The target, from pyruvate kinase of Hathewaya proteolytica: MKLVRGIVDRFEGDFAVVEMDDESMLNIRKDRLPKGVREGIVLVIEDNCIRIDEEQTKRLEEEIKALEEELWK

The starting design, a 91-residue minibinder: DKLSVEERAEKLMKLIKKIPKKRKDRKNRFAVIRIVKELLRRFIPRIMEKFGSSDLDIVIEYLNLLKEELPDSPDINEVLSEFIEEVKKKQ

Backbone model:
Amino acid sequence: MKLVRGIVDRFEGDFAVVEMDDESMLNIRKDRLPKGVREGIVLVIEDNCIRIDEEQTKRLEEEIKALEEELWK
Amino acid sequence: DKLSVEERAEKLMKLIKKIPKKRKDRKNRFAVIRIVKELLRRFIPRIMEKFGSSDLDIVIEYLNLLKEELPDSPDINEVLSEFIEEVKKKQ
Repeated sequence: MKLVRGIVDRFEGDFAVVEMDDESMLNIRKDRLPKGVREGIVLVIEDNCIRIDEEQTKRLEEEIKALEEELWK
Repeated sequence: DKLSVEERAEKLMKLIKKIPKKRKDRKNRFAVIRIVKELLRRFIPRIMEKFGSSDLDIVIEYLNLLKEELPDSPDINEVLSEFIEEVKKKQ
């Protein structure tokens, strides 16, 4: 059993396009996603289960904020 | 704000060029595309607020230069191309 993470990049039709840890893009049907998924959400994919990783989503948002602050110093 | 539009665009380019390199040195190698997209999306409103929409041509020039400096990053280049198109529509 293997845990993989991805980030929702965008939505195309009935699919979310997810940027995976191995630099690939994975199409996941919207009806397989938990509620509340939007662009920028980190997903954990484990066999047939997809859930939101709220902690990693928050860490990514904090990293982006720090880079933005550096840009405008 | 003491820095010019050119200087802010140059800082953006330098930050974006570092993201793929830093990701290779980190345990977590994903999210590069998301970080680049978000930096771009946050940059333009700040530029328009501080300098006006007429200076967006300067930003477009720098983004095109960035594409030339990242030939080994086709996913980032696609993001830059899509973003440049969106910026042109706001003019």

The site spanned two surfaces of the target: a strand region bearing I7, D9 and E19, and a helical stretch including L60, E63, I64, L67, L71 and W72. Binder helix 2 ran across both, while helix 1 lay against the end of the helical stretch. All structures and binding outcomes described here were predictions, with no experimental measurements behind them.

## Design 1: I33K+L39D

In binder helix 2, I33 packed on target E19 and hydrogen-bonded to it through the backbone, while L39 rested against target L67 and E68. The I33K+L39D variant was predicted to leave the binder far less able to bind. No reliable pose emerged. Aspartate beside a leucine and a glutamate was plausibly unfavorable, but the two mutations could not be separated.

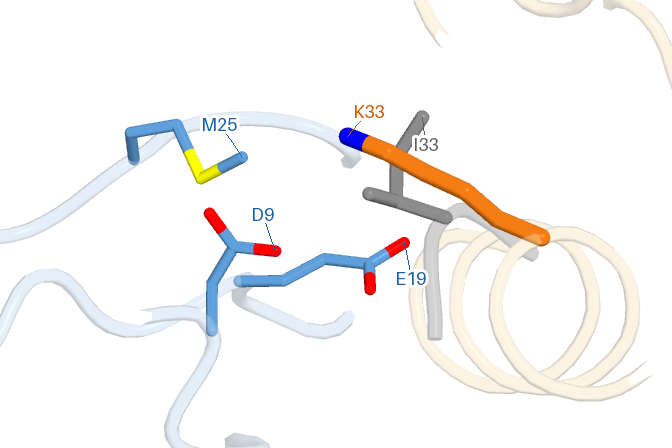
I33K laid onto the earlier pose near target D9, E19 and M25, with the old side chain gray, the new one orange and target residues blue. In every panel, a dashed line is a polar contact in that particular model; the text follows the consensus of the predictions, so the two can differ.

## Design 2: R46W

R46, farther along helix 2, packed on target W72. Taken alone, R46W was expected to bind much less tightly than the current lead, still the starting design. Tryptophan kept that contact, but binder K11, A31 and I33 each lost an interaction, while new contacts arose elsewhere. The bulky ring may have shifted the binder's seating.

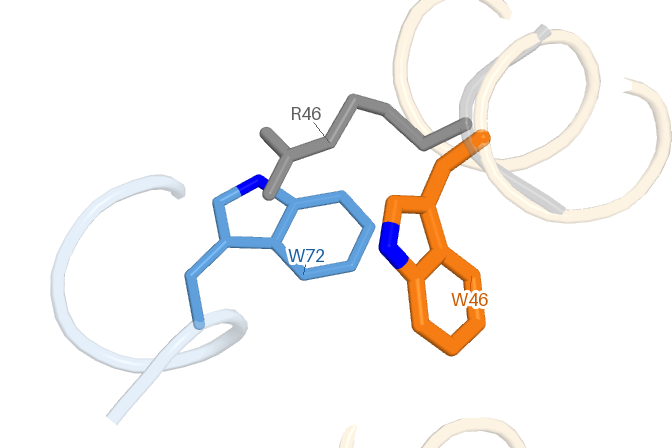
R46W beside target W72, with the old binder laid onto the new pose.

## Design 3: K11E+V32A

K11 in helix 1 hydrogen-bonded to the backbone of target E70, L71 and K73, and V32 in helix 2 made a backbone hydrogen bond to target E19. Upon K11E+V32A, the complex was predicted to form less readily. E11 only grazed target L71, and A32 had no lasting contact. Glutamate cannot donate hydrogen bonds to the carbonyls exposed at a helix end, which may have explained part of the decline.

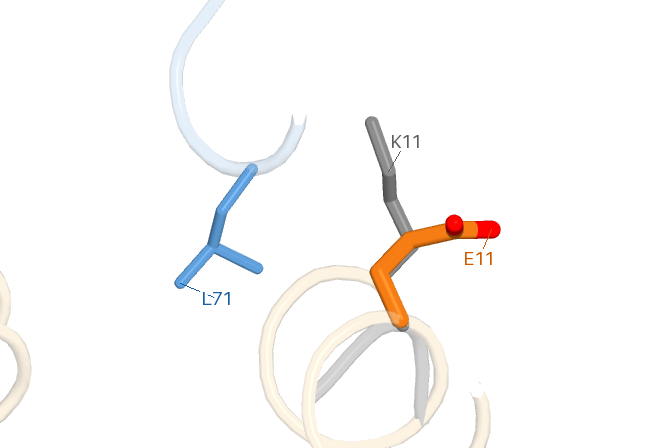
K11E near target L71, with the old binder laid onto the new pose.

## Design 4: A31E

A31, near the start of helix 2, touched target I7 and L60 and made a backbone hydrogen bond to target E19. The A31E variant was computed to bind better, and it became the current lead. Glutamate still packed on target L60, while adding a hydrogen bond to Q56 and a salt bridge with R59. Its length and charge apparently reached polar partners unavailable to alanine.

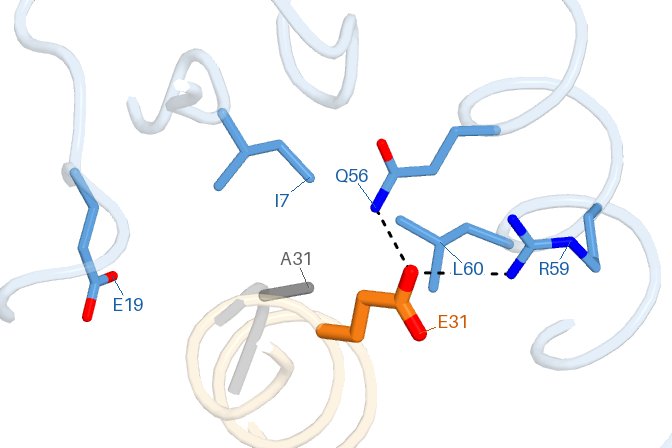
A31E among target I7, E19, Q56, R59 and L60.

## Design 5: F30I+E31F+I35S+R42H

All four positions lay in helix 2. F30 covered a target patch including R5, G6, I7, D21 and V42, and E31 held target Q56 and R59. I35 packed on target L60, E63 and I64, and R42 paired with target E68. This variant was expected to bind far less tightly than the current lead. I30 covered less surface, F31 lost the polar links, S35 hardly reached the target, and H42 had a hydrogen bond in place of the salt bridge. Any of these losses could have contributed.

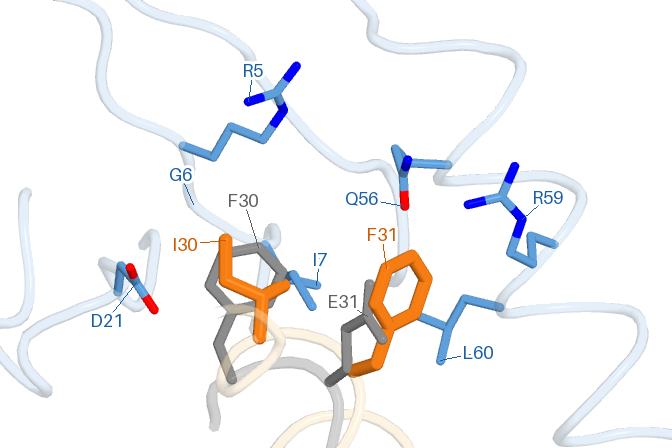
F30I and E31F against target R5, G6, I7, D21, Q56, R59 and L60.

## Design 6: R8L

R8 in helix 1 packed on target W72 and hydrogen-bonded to the backbone of target L71 and K73. Upon R8L, the modelled complex formed less readily. Leucine kept the packing but lost both hydrogen bonds, and binder E31 lost its salt bridge. A modest aliphatic side chain probably offered too little in exchange.

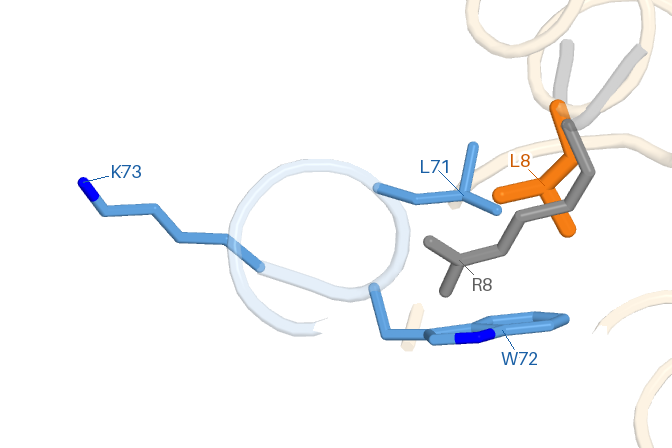
R8L beside target L71, W72 and K73.

## Design 7: R8Q+R26D+K27F+R34Q

Binder R8 held the end of the target helix, the loop residues R26 and K27 only brushed the target near D21, and R34 in helix 2 packed on target I7 and G40. The combination was predicted to leave the binder less able to bind. D26 made a backbone hydrogen bond to target R59, F27 packed on target R59, L60 and E63, and Q34 hydrogen-bonded to target E19. These gains may have been outweighed by the hydrogen bonds lost at position 8, though no single cause was isolated.

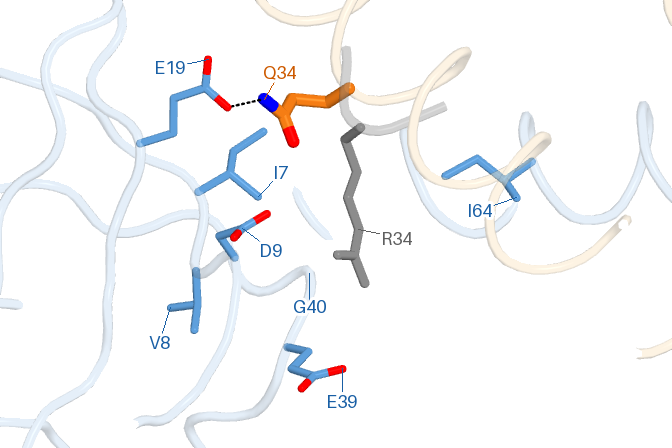
R34Q near target I7, D9, E19, E39 and G40.

## Design 8: F30Q

Binder F30 spread its ring over the target strand patch around G6 and I7. On its own, F30Q was expected to bind less tightly than the current lead. Glutamine left the patch and packed only on target E19, and binder E31 lost its hydrogen bond to target Q56. The surface seemed to need a large nonpolar cover.

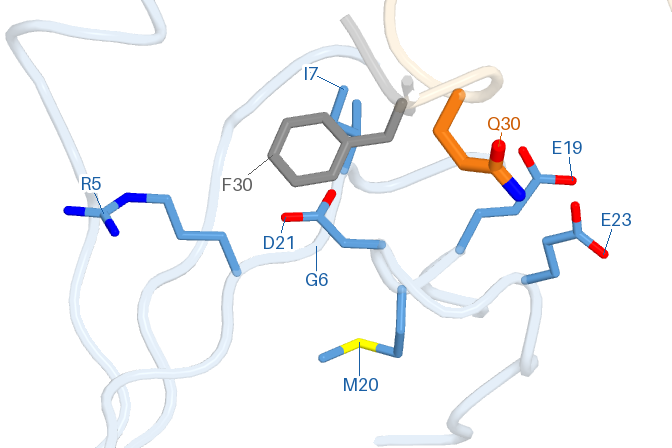
F30Q near target R5, G6, I7, E19 and D21.

## Design 9: R42Q+F43V

In helix 2, R42 formed a salt bridge with target E68, and F43 packed on target L71 and W72. Upon R42Q+F43V, the complex was predicted to form much less readily. Q42 scarcely reached target E68, and V43 touched only L71. Losing aromatic packing on the tryptophan was a plausible cause, although neither mutation was tested alone.

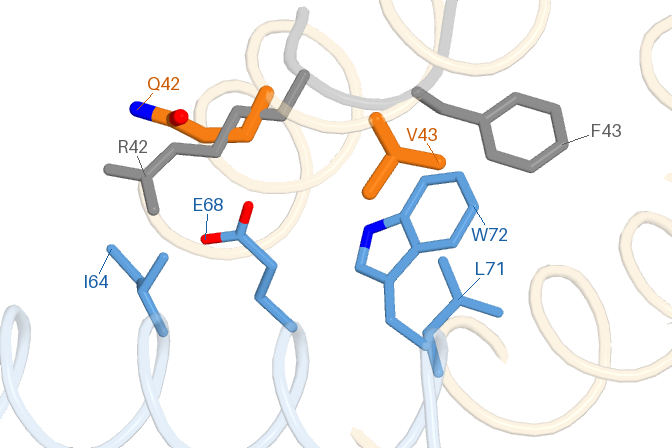
F43V and R42Q beside target I64, E68, L71 and W72.

## Design 10: R8D+F30W+E31I+R41N

Binder R8, F30 and E31 held the target's helix end, strand patch and Q56/R59 pair, respectively, while R41 in helix 2 paired with target D9. This variant was computed to be far less able to bind. W30 kept most of the patch, but D8 lost its hydrogen bonds, I31 made only glancing contacts, and N41 had no steady partner. The combined loss of polar interactions probably mattered.

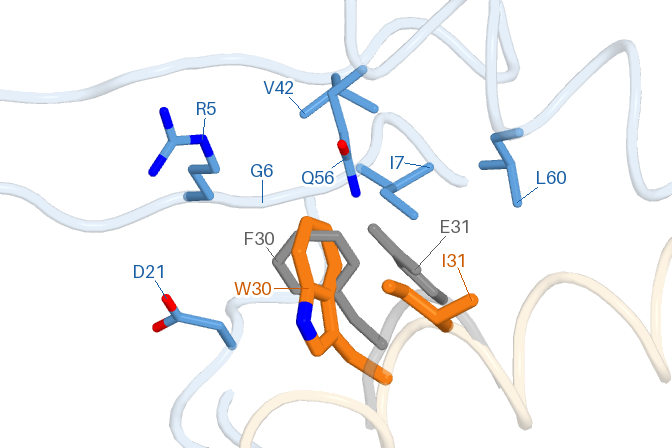
F30W and E31I against target R5, G6, I7, D21, V42, Q56 and L60.

## Design 11: L39Y

L39, midway along helix 2, packed on target L67 and E68. Taken alone, L39Y was expected to bind far less tightly than the current lead. The complex could not be modelled with confidence. Together with design 1, this suggested a snug, nonpolar position, ill suited to either a bulky ring or a charge.

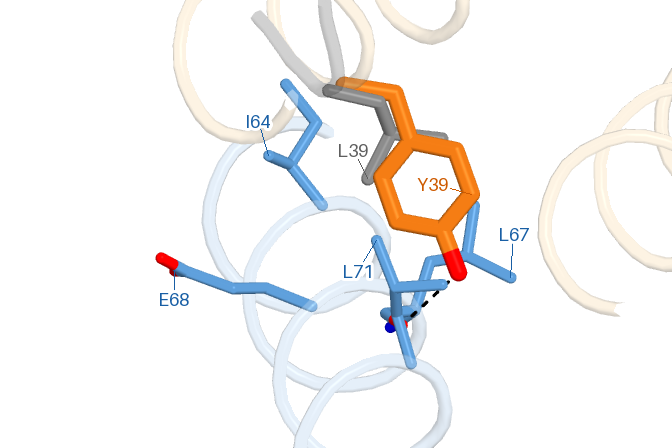
L39Y beside target I64, L67, E68 and L71.

## Design 12: R34H

Binder R34 lay on target I7 and G40. Upon R34H, the modelled complex formed more readily, and this design became the current lead. Histidine packed on I7 alone, and binder F30 gained contact with target M20. A compact ring may have suited this spot better than a long, flexible chain, but the contacts did not clearly explain the gain.

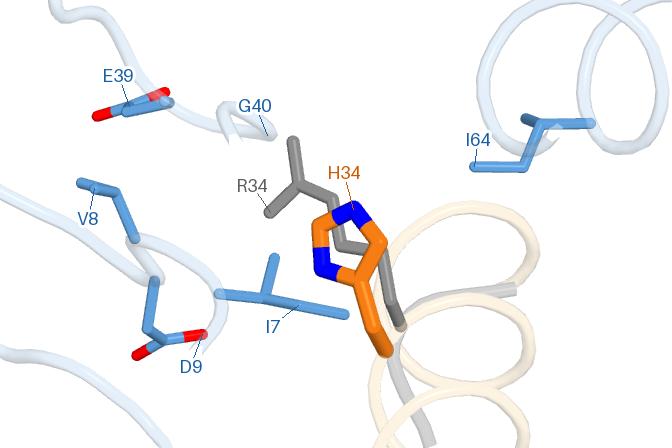
R34H near target I7, V8, D9, E39, G40 and I64.

## Design 13: F30M

Binder F30 now packed on target R5, G6, I7, M20 and D21. The F30M variant was predicted to leave the binder about as able to bind, and it was not carried forward. Methionine touched the same residues, so a long nonpolar chain could apparently stand in for the ring in this setting.

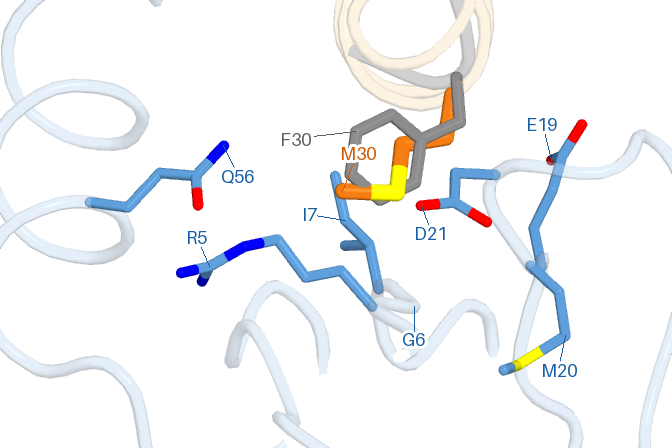
F30M against target R5, G6, I7, M20 and D21.

## Design 14: D1S+R8Y+K18R+R42G

Binder D1, at the N-terminus, and K18, in helix 1, had no stable target contacts. R8 held the end of the target helix, and R42 paired with target E68. Together, these mutations were expected to give tighter binding, and the design became the current lead. Y8 packed on target W72, R18 formed a salt bridge with target E70, and binder K11 gained a hydrogen bond to the backbone of target L71. S1 and G42 only skimmed the target. No mutation could be credited individually, but the hydrogen bonds of R8 and the salt bridge of R42 were evidently dispensable in this combination.

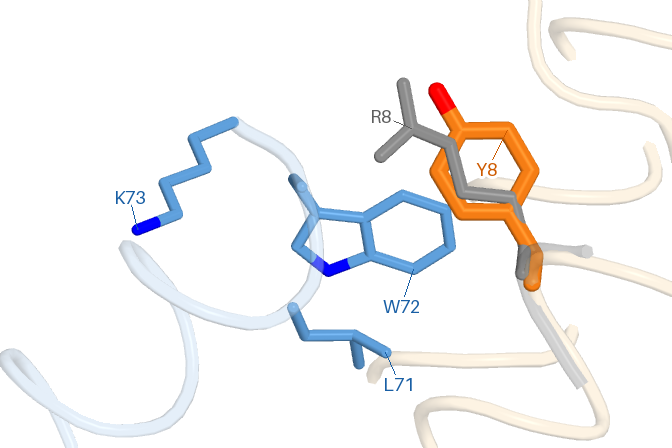
R8Y beside target L71, W72 and K73.

## Design 15: L39I

Binder L39 packed on target L67. Upon L39I, the complex was predicted to form about as readily, and leucine was retained. Isoleucine packed on target E68 instead, and binder L15 and E31 lost some contacts. Matching leucine's size and nonpolar character probably made the exchange tolerable.

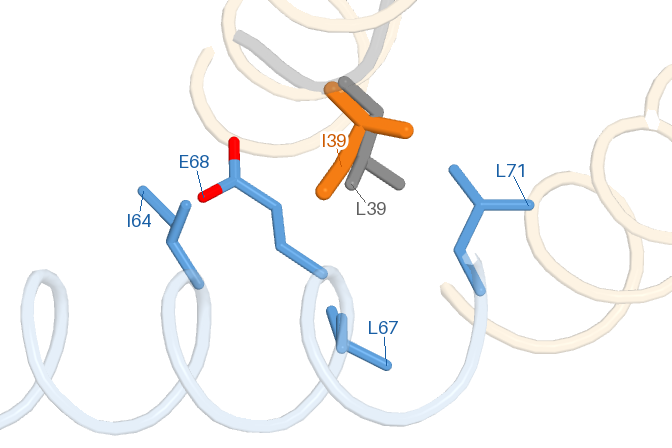
L39I beside target I64, L67, E68 and L71.

## Design 16: L12M

L12 in helix 1 rested on target L71. The L12M variant was computed to bind about as well, so the current lead stood. Methionine made only slight contact with L71, suggesting that close packing from this position contributed little.

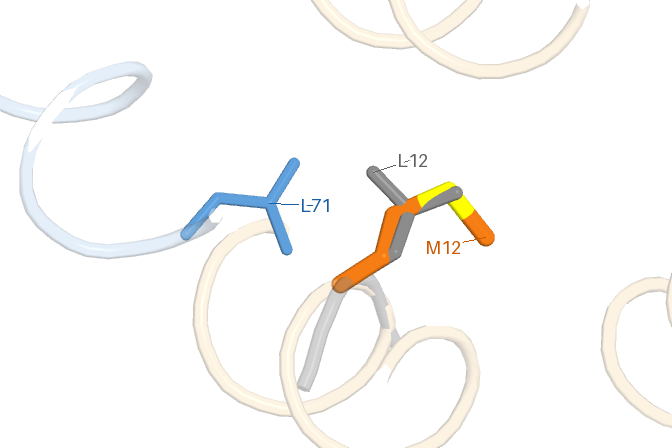
L12M near target L71.

## Design 17: R23M+K50M

R23 in helix 1 formed a salt bridge with target E63, and K50 in helix 2 packed on target W72. The pair of mutations was expected to tighten binding, and this design became the current lead. M50 kept the tryptophan contact, whereas M23 had no steady target partner. In the binder loop, R26 took over the bridge to target E63, and K27 paired with target D53 despite nearing the positive target R5. Either this rearrangement or an uncharged neighbor for W72 could have accounted for the gain.

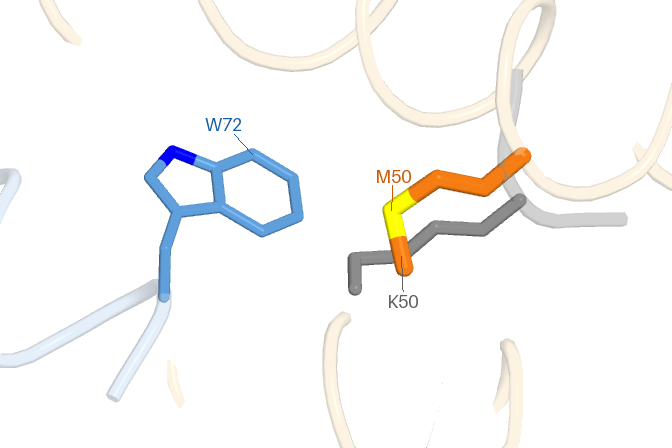
K50M beside target W72.

## Design 18: E31V

Binder E31 engaged target Q56, R59 and L60. Upon E31V, the modelled complex formed less readily. Valine only brushed target I7 and L60, and the salt bridges from binder R26 and K27 disappeared. As with alanine, phenylalanine and isoleucine, a nonpolar side chain could not make glutamate's polar links, which likely explained the decline.

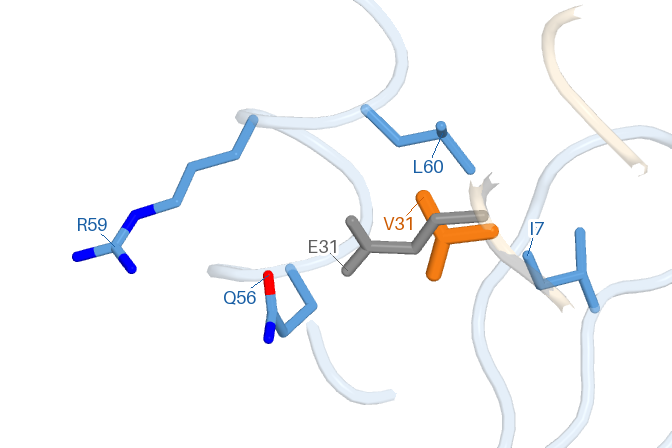
E31V among target I7, Q56, R59 and L60.

## Design 19: F30M

In the current lead, F30 packed on target R5, G6, I7, D21 and V42 and made a backbone hydrogen bond to D21. Here, F30M was predicted to leave the binder less able to bind. Methionine exchanged target V42 for M20 and lost the hydrogen bond, and the salt bridges from binder R26 and K27 vanished. The contrast with design 13 suggested that the ring helped support the rearranged loop, so a previously neutral mutation now carried a cost.

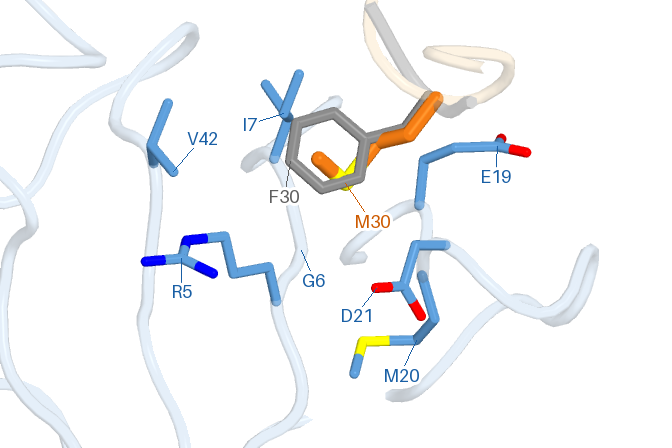
F30M against target R5, G6, I7, M20, D21 and V42.

## The final design

The best design overall was design 17: SKLSVEEYAEKLMKLIKRIPKKMKDRKNRFEVIHIVKELLRGFIPRIMEMFGSSDLDIVIEYLNLLKEELPDSPDINEVLSEFIEEVKKKQ

It carried D1S+R8Y+K18R+R23M+A31E+R34H+R42G+K50M. Its interface was modelled with confidence, and it was predicted to bind far better than the starting design.

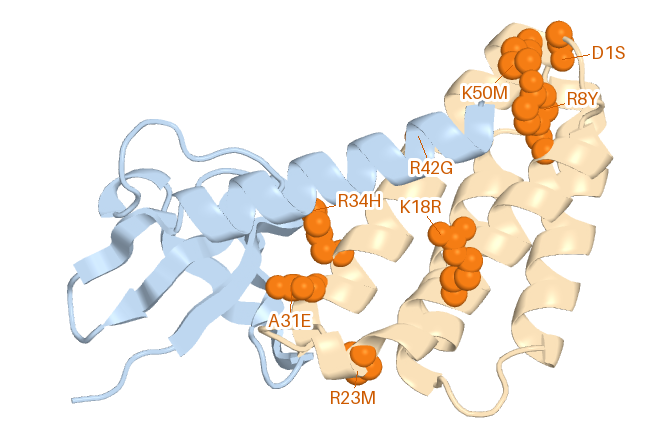
The whole final complex, with the target pale blue, the binder pale orange and side chains differing from the start as orange spheres.

The predictions favored a large nonpolar side chain, preferably phenylalanine, at binder position 30 over target G6 and I7, with histidine nearby at 34. They favored glutamate at 31 to reach target Q56 and R59, and leucine or isoleucine at 39 against the target helix. Target L71 and W72 were enclosed by binder Y8, L15, F43, R46, I47 and M50, while K11 bonded to the neighboring backbone. Binder R18, R26, K27 and R41 paired with target E70, E63, D53 and D9, respectively, although these bridges were not tested singly.

The predictions argued against glutamine at binder position 30, nonpolar residues at 31, leucine at 8, and bulky rings at 39 or 46. With less certainty, because other mutations accompanied them, they also disfavored acidic residues at 8, 11 or 39 and smaller side chains at 35 or 43.